# Changes to a nanobody against a YodL-like protein

How can one binder cover exposed aromatic rings while also satisfying the polar backbone beside them? This site on a YodL-like protein from Bacillaceae poses that problem. A helical stretch mixes hydrophobic and charged side chains, and the neighbouring loops set phenylalanine and tyrosine among glycines, whose backbone is open to hydrogen bonding.

Target sequence: MLKELVGKRKKRFDVTLYQTPVFSQKKGYQEVYRLPVEENNHKECLDNVFKVFNISDCIPNDYGGRYVGTGDIISIEEGRNGQSFYQLQSGGWMKINRIRLR

Starting nanobody: QVQLVESGGALVQPGGSLRLSCAASGFTVSDYAMRWYRQAPGKEREWVAAISAFSTYTTYEDSVKGRFTISRDDARNTVYLQMNSLKPEDTAVYYCAAIRMDRYRVSFGRGGYTHWGQGTQVTVSS

Folding the sequences together gives this model.
Amino acid sequence: MLKELVGKRKKRFDVTLYQTPVFSQKKGYQEVYRLPVEENNHKECLDNVFKVFNISDCIPNDYGGRYVGTGDIISIEEGRNGQSFYQLQSGGWMKINRIRLR
Amino acid sequence: QVQLVESGGALVQPGGSLRLSCAASGFTVSDYAMRWYRQAPGKEREWVAAISAFSTYTTYEDSVKGRFTISRDDARNTVYLQMNSLKPEDTAVYYCAAIRMDRYRVSFGRGGYTHWGQGTQVTVSS
């Protein structure tokens, strides 16, 4: 399968997770966690983060945020010049302008 | 009073299809993160599929991706798991779970914010 071949060339992403202090607020995002993620692309990276902070028992011991869900923002950095911001919206993860973070 | 009731489990041949239902009462399913888990005999319970609260975002365990689909019907307050191309390895008791999204991690694992159904048996055998 094409996916299996691509999966052997995983990339390292530096991920930062942002949440508002209260669920469903539109402003006041705060950094709640940072972690490295190794995946093939941004879509798989976002899915991995969602699973880590929602579905698996592998939630880091020092994590103090909410379950990752709708409204949360994730930044993905691929080295010096590759930073992208995504927000989980009603239709899924959507790429956003970083100014929405504030 | 939160209640989740799974149904639709059956004996099915390999390659077959089955749709499980998870009917909820005492809360609105779209307000919760909804999950399917499964447990085979002698194995630990594992997650299968998830749908995010207030969203159509779904994600799946790798071995079921492309074969299983989780969905939500707000009018019936019900979550579904459509299972296609079933394999003997999919044999398990399937559980629906509802998770509150407004709690911090310190509340993880408390019974008050993760609710489980009783399960429905799926058997894939010739």
């Amino acid at each position: 399968m094409l996916k299996e071949l691509v999966g052997k060339r995983k990339k390292r992403f530096d991920v930062t997770l942002y949440q508002t202090p209260v669920f469903s607020q539109k402003k006041g995002y705060q950094e709640v966690y940072r972690l490295p993620v190794e995946e093939n692309n941004h879509k798989e990276c976002l899915d991995n983060v969602f699973k880590v902070f929602n579905i698996s028992d592998c939630i880091p011991n020092d994590y103090g945020g909410r379950y990752v869900g709708t409204g949360d923002i994730i930044s993905i950095e691929e080295g010096r010049n590759g930073q992208s911001f995504y927000q989980l919206q009603s239709g899924g993860w959507m790429k956003i302008n970083r100014i929405r973070l504030r | 009073q939160v209640q989740l009731v799974e149904s639709g489990g059956a004996l099915v041949q390999p390659g077959g299809s089955l749709r499980l239902s998870c009917a909820a009462s005492g809360f609105t399913v779209s307000d919760y993160a909804m999950r399917w888990y499964r447990q085979a005999p002698g194995k630990e319970r594992e997650w299968v599929a998830a749908i995010s609260a207030f969203s159509t975002y779904t994600t799946y365990e790798d071995s079921v991706k492309g074969r299983f689909t989780i969905s939500r019907d707000d009018a019936r307050n019900t979550v579904y798991l459509q299972m296609n191309s079933l394999k003997p390895e999919d044999t398990a008791v399937y559980y629906c779970a509802a998770i509150r999204m407004d709690r911090y991690r310190v509340s993880f694992g408390r019974g008050g914010y993760t609710h489980w159904g009783q399960g429905t048996q799926v058997t894939v055998s010739s």

Every structure and binding effect here is computed, not measured. Residues are numbered sequentially along each chain, without an antibody numbering scheme. Each candidate alters the working design, meaning the best nanobody so far, and is compared with it.

## p.Tyr57Arg and p.Asp102Tyr

Q: What follows from pairing p.Tyr57Arg in CDR2 with p.Asp102Tyr in CDR3?

A: The candidate ranks far worse, and no reliable complex is predicted. Binder Tyr57 had covered target Phe50, Leu88, Gly92 and Trp93 and hydrogen-bonded to Asp47 and Trp93, whereas binder Asp102 only grazed the target. Losing the ring is a plausible cause, but the two changes cannot be separated.

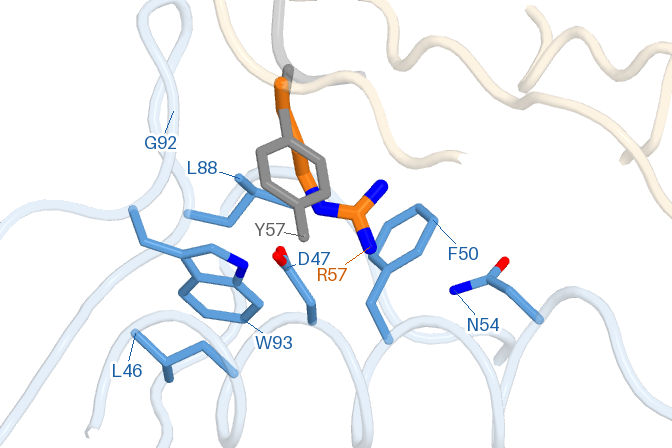
p.Tyr57Arg laid onto the earlier pose, with the old side chain gray, the new one orange and target residues, including Phe50 and Trp93, blue. Only one of the repeated predictions is pictured each time, with dashes for its possible hydrogen bonds; some don't hold up in repeat predictions, and the text doesn't count them.

## p.Ile99Asp and p.Arg103Val

Q: How does CDR3 respond to p.Ile99Asp together with p.Arg103Val?

A: The pair outperforms the start by a wide margin in silico and is carried forward. Binder Asp99 lies against target Tyr67, as isoleucine did, and adds a hydrogen bond to it. Position 103 stays peripheral. Elsewhere, binder Phe108 gains contact with target Arg66, while hydrogen bonds to target Thr70 and Pro60 are lost. The bond to Tyr67 may explain the gain, though either change could contribute.

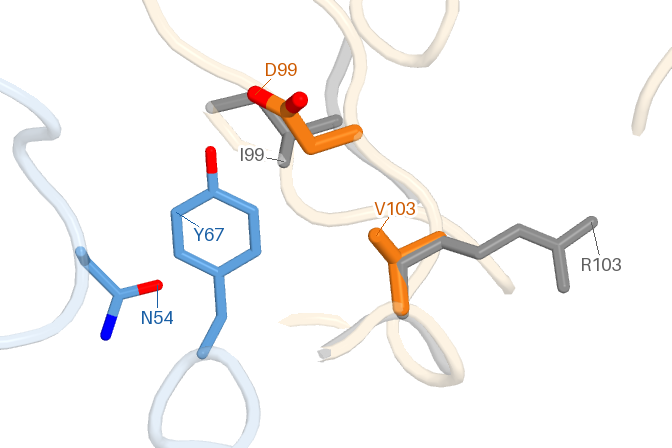
p.Ile99Asp and p.Arg103Val, shown with target Asn54 and Tyr67.

## p.Ser52Tyr

Q: What does adding a ring to CDR2 through p.Ser52Tyr do?

A: It is predicted to weaken binding greatly. Tyrosine keeps serine's contact with target Phe50 and reaches Asn54. Binder Tyr57 gains a hydrogen bond to target Trp93, but binder Thr59 loses one to target Asp47. The extra bulk probably disturbs the fit against the helix.

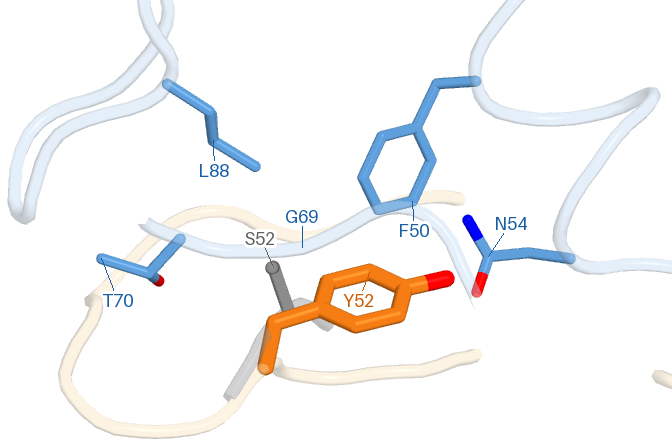
p.Ser52Tyr beside target Phe50, Asn54 and Thr70.

## p.Tyr104Thr

Q: Can a smaller hydroxyl-bearing residue serve in CDR3, as in p.Tyr104Thr?

A: This candidate ranks far worse. Tyrosine had rested on target Gly65 and Arg66, hydrogen-bonding to Arg66 and the Pro21 backbone. Threonine is presumably too short to span them, although the variant's placement is uncertain.

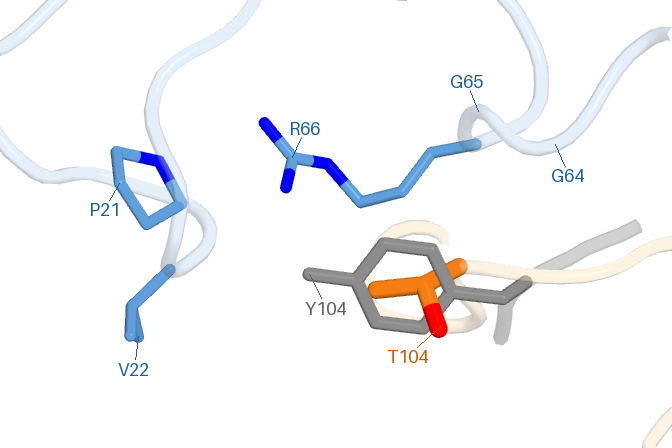
p.Tyr104Thr with target Pro21, Gly65 and Arg66.

## p.Asp99Leu

Q: What happens when p.Asp99Leu makes this CDR3 position hydrophobic again?

A: The design underperforms badly in silico and yields no trustworthy arrangement. Leucine, like the original isoleucine, cannot make aspartate's side-chain hydrogen bond to target Tyr67. This supports the inference that the tyrosine favors a polar partner here.

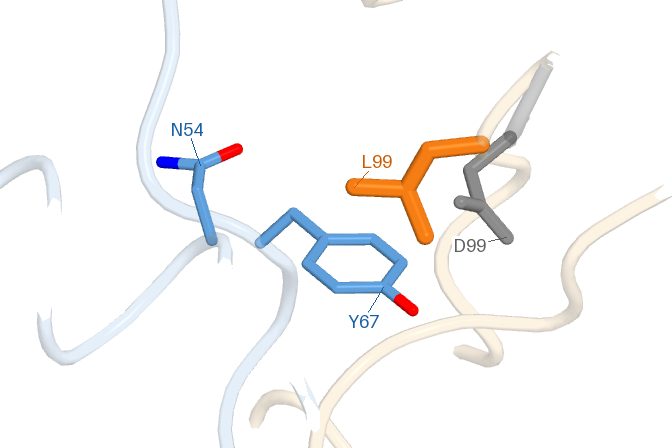
p.Asp99Leu laid onto the earlier pose, near target Asn54 and Tyr67.

## p.Arg105Leu

Q: How does p.Arg105Leu, which removes a charge from CDR3, fare?

A: It ranks better and joins the working design. Arginine touched target Ile59, Tyr63 and Gly64; leucine meets Tyr63, Arg66 and Tyr67 and keeps the backbone hydrogen bond with Gly65. Binder Phe108 loses its contacts, while binder Arg110 gains hydrogen bonds to the target backbone at Ile59, Pro60 and Asn61. The benefit may come from this wider rearrangement as well as from leucine's own fit.

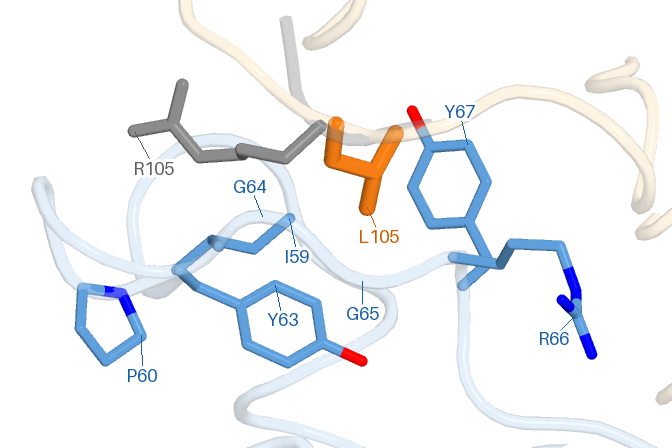
p.Arg105Leu among target Ile59, Tyr63, Arg66 and Tyr67.

## p.Asp102Gly

Q: What is the effect of removing a CDR3 side chain with p.Asp102Gly?

A: Predicted binding weakens sharply, with no dependable complex. Aspartate only brushed target Phe23 and Arg66, so contacts do not explain the result. Glycine may make the loop too flexible.

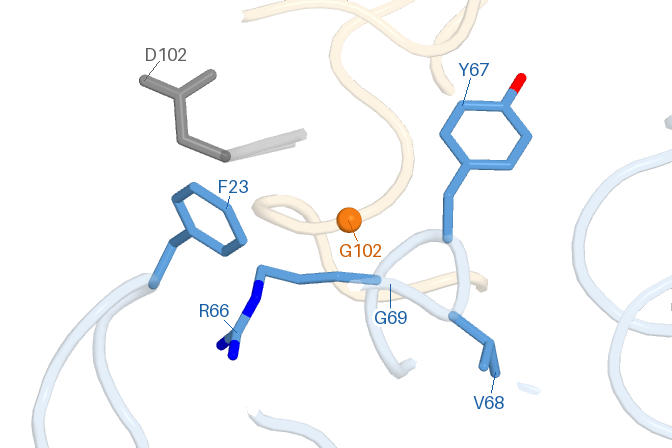
p.Asp102Gly laid onto the earlier pose, with target Phe23 and Arg66.

## p.Ser55Ile and p.Leu105Arg

Q: Where does a candidate with p.Ser55Ile in CDR2 and p.Leu105Arg in CDR3 rank?

A: It ranks far worse, and its position on the target is unresolved. Isoleucine lacks the hydroxyl with which serine bonded to the backbone of target Gln89 and Ser90. Arginine reverses the favorable change to leucine, so both may contribute.

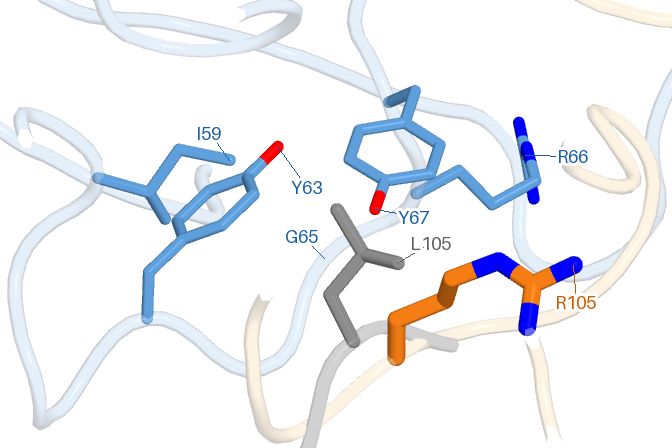
p.Leu105Arg with target Tyr63, Arg66 and Tyr67.

## p.Leu105His

Q: How does a polar ring compare with leucine in CDR3, in p.Leu105His?

A: Histidine underperforms in silico. It keeps the bond to target Gly65 and the contact with Tyr63, but trades Arg66 and Tyr67 for Ile59. Binder Phe108 returns to target Tyr67, and binder Arg110 loses its bonds to target Ile59, Pro60 and Asn61. Leucine seems to support that network better than histidine or arginine does.

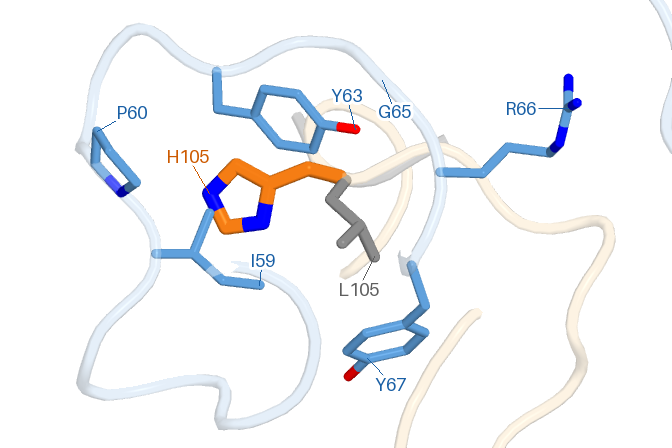
p.Leu105His near target Ile59, Tyr63 and Gly65.

## p.Ser55Gln

Q: Does a longer polar side chain suit CDR2, as in p.Ser55Gln?

A: The change is predicted to weaken binding severely and gives no credible binding geometry. Glutamine can form hydrogen bonds, but probably cannot fit where little serine meets the backbone of target Gln89 and Ser90.

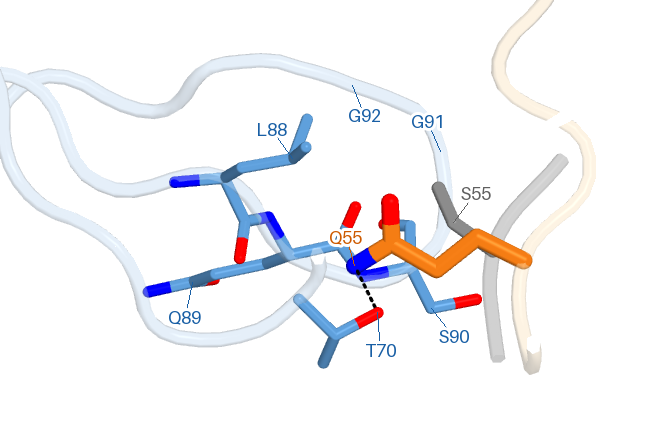
p.Ser55Gln beside target Gln89 and Ser90.

## p.Phe54Tyr

Q: What does the hydroxyl added by p.Phe54Tyr do in CDR2?

A: The candidate ranks about the same, and phenylalanine stays. Both rings lie against target Phe23 and Thr70, and the hydroxyl finds no new partner.

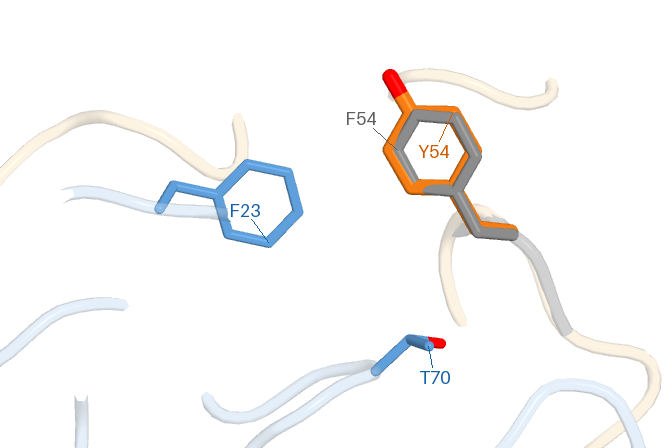
p.Phe54Tyr with target Phe23 and Thr70.

## p.Arg100Met

Q: What comes of neutralizing a CDR3 arginine with p.Arg100Met?

A: It underperforms heavily in silico, leaving the complex poorly defined. Arginine had only marginal contact with target Tyr67, which cannot account for the drop. A role in shaping the loop is possible.

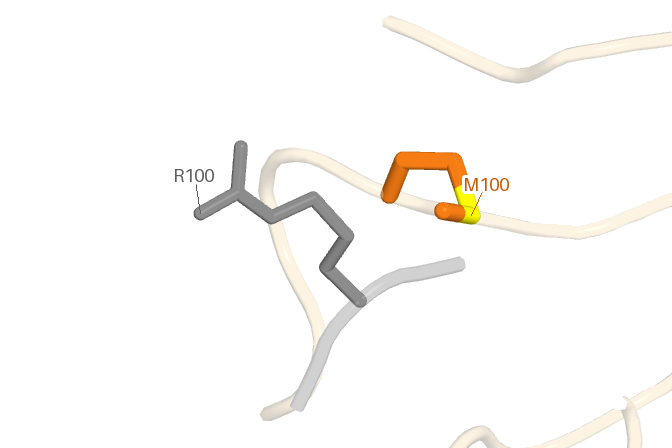
p.Arg100Met laid onto the earlier pose, with no target residue close enough to draw.

## p.Phe54Gln

Q: How does replacing a CDR2 ring with an amide, p.Phe54Gln, affect the design?

A: Predicted binding is essentially unchanged, and the change is not kept. Glutamine gives up the ring's close contact with target Phe23 and Thr70, merely skimming Thr70 and Ser90. That contact apparently contributes little overall.

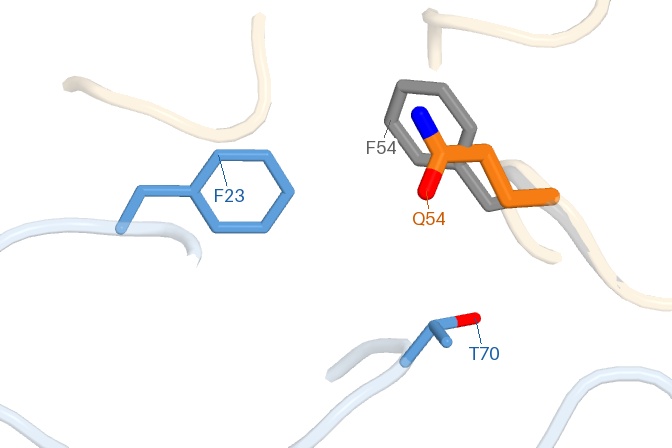
p.Phe54Gln with target Phe23 and Thr70.

## p.Thr56Tyr and p.Arg110Phe

Q: What happens with aromatics in both loops, p.Thr56Tyr in CDR2 and p.Arg110Phe in CDR3?

A: The pair ranks far worse and cannot be placed reliably. Threonine had hydrogen-bonded to the backbone of target Ser90, and arginine to that of Ile59, Pro60, Asn61 and Tyr63. Phenylalanine's ring cannot donate such bonds, and tyrosine may crowd its site, but neither effect is isolated.

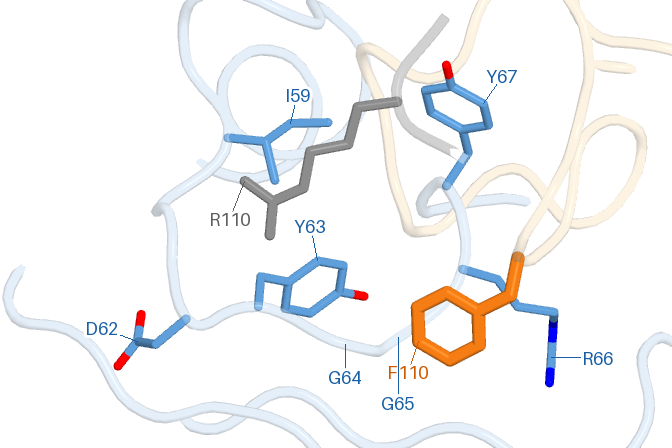
p.Arg110Phe laid onto the earlier pose, near target Ile59, Asp62 and Tyr63.

## p.Ser52Ala

Q: What does removing a CDR2 hydroxyl through p.Ser52Ala do?

A: It is predicted to strengthen binding and enters the working design. Alanine keeps the contact with target Phe50, and binder Val106 gains one with target Gly64. Given the results for serine and tyrosine, a small nonpolar group seems best suited to the space beside Phe50.

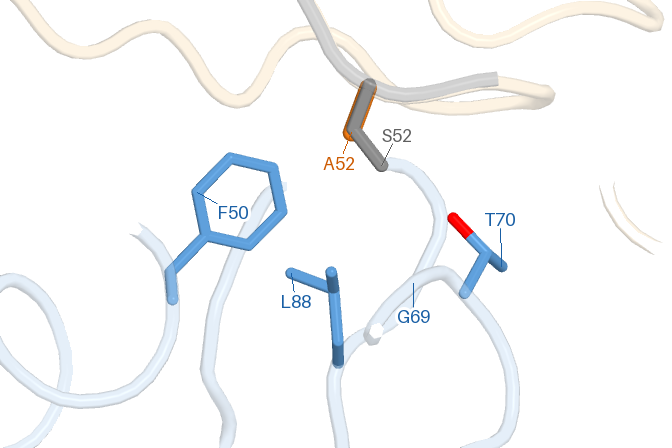
p.Ser52Ala beside target Phe50, Thr70 and Leu88.

## p.Tyr57Val

Q: Can a compact hydrophobic residue stand in for a CDR2 tyrosine, as in p.Tyr57Val?

A: Valine ranks worse. It still touches target Phe50, Leu88 and Gly92, but loses the contact with Trp93 and the hydrogen bond to Asp47. Tyrosine's reach and polar tip both appear useful.

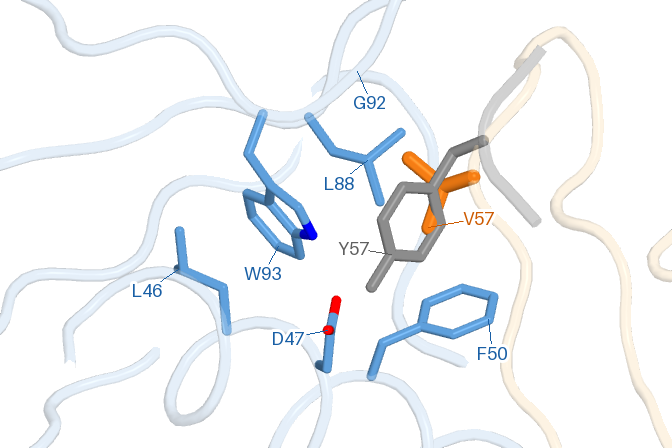
p.Tyr57Val with target Asp47, Phe50, Leu88 and Trp93.

## p.Ala52Tyr and p.Tyr57Ile

Q: What if CDR2 carries its tyrosine elsewhere, through p.Ala52Tyr and p.Tyr57Ile?

A: The candidate underperforms greatly in silico. Binder Tyr52 adds contact with target Asn54, while binder Ile57 misses target Asp47 and Trp93. Binder Arg35 also loses a hydrogen bond to Asn54, and binder Trp47 parts from target Lys51. Both changes echo earlier unfavorable ones, though their shares are unknown.

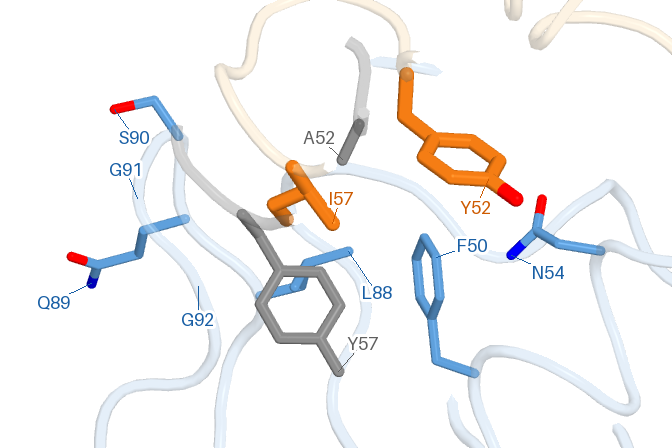
p.Tyr57Ile and p.Ala52Tyr near target Phe50, Asn54 and Leu88.

## p.Phe54Tyr alongside Ala52

Q: How does p.Phe54Tyr fare now that CDR2 contains Ala52?

A: It again ranks about level and is not adopted. Contacts with target Phe23 and Thr70 persist, and binder Arg35 leaves target Tyr67 at no evident cost.

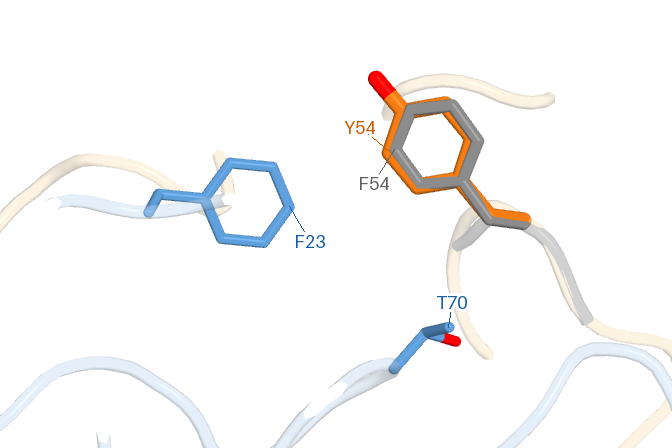
p.Phe54Tyr beside target Phe23 and Thr70.

## p.Ser55Ile

Q: What does p.Ser55Ile in CDR2 do on its own?

A: It is predicted to weaken binding. Isoleucine lies along target Leu88, Gln89 and Ser90, but serine's hydrogen bonds to that backbone vanish, as do those of binder Thr56. Added nonpolar contact apparently does not repay the lost bonds.

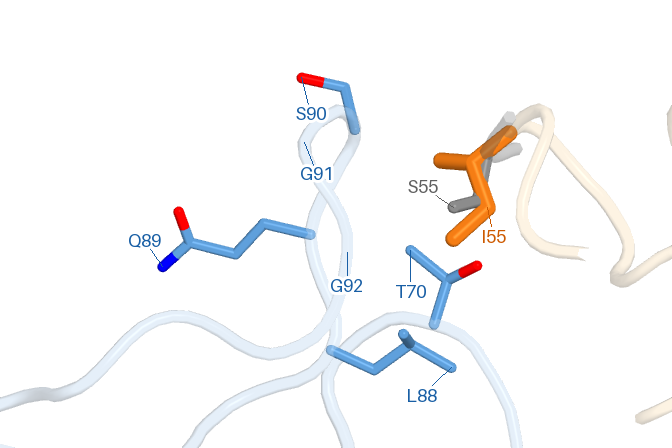
p.Ser55Ile with target Leu88, Gln89 and Ser90.

## What this target wants

The best design overall carries p.Ser52Ala, p.Ile99Asp, p.Arg103Val and p.Arg105Leu. It ranks far better than the start, and its interface is predicted with confidence.

Final nanobody: QVQLVESGGALVQPGGSLRLSCAASGFTVSDYAMRWYRQAPGKEREWVAAIAAFSTYTTYEDSVKGRFTISRDDARNTVYLQMNSLKPEDTAVYYCAADRMDVYLVSFGRGGYTHWGQGTQVTVSS

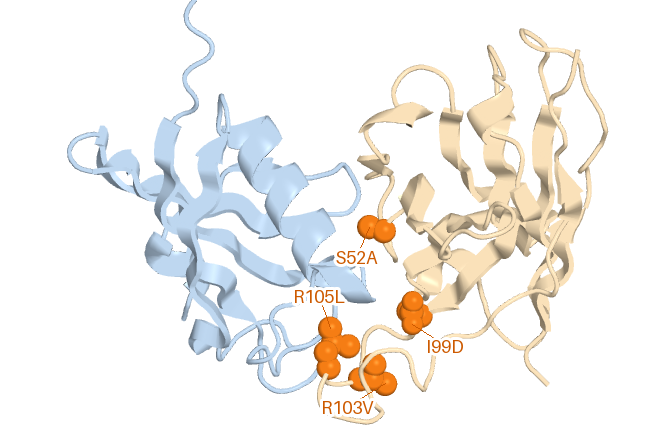
The final complex, with the target pale blue, the binder pale orange and side chains that differ from the start as orange spheres.

In CDR2, the predictions favor a small nonpolar residue at 52 against target Phe50, and a tyrosine at 57 that covers the hydrophobic patch while bonding to target Asp47. Binder Ser55 and Thr56 supply short polar side chains for the backbone around target Ser90. Position 54 is tolerant, accepting phenylalanine, tyrosine or glutamine.

In CDR3, they favor aspartate at 99 as a partner for target Tyr67, a far-reaching tyrosine at 104, and leucine at 105. With that leucine, binder Arg110 donates hydrogen bonds to the target backbone around Pro60.

The predictions disfavor bulk at binder positions 52 and 55, shorter replacements for the tyrosines at 57 and 104, and hydrophobic groups in place of side chains that hydrogen-bond to the target. They also favor keeping binder Arg100 and Asp102, a reminder that a residue with little direct contact is not necessarily free to change.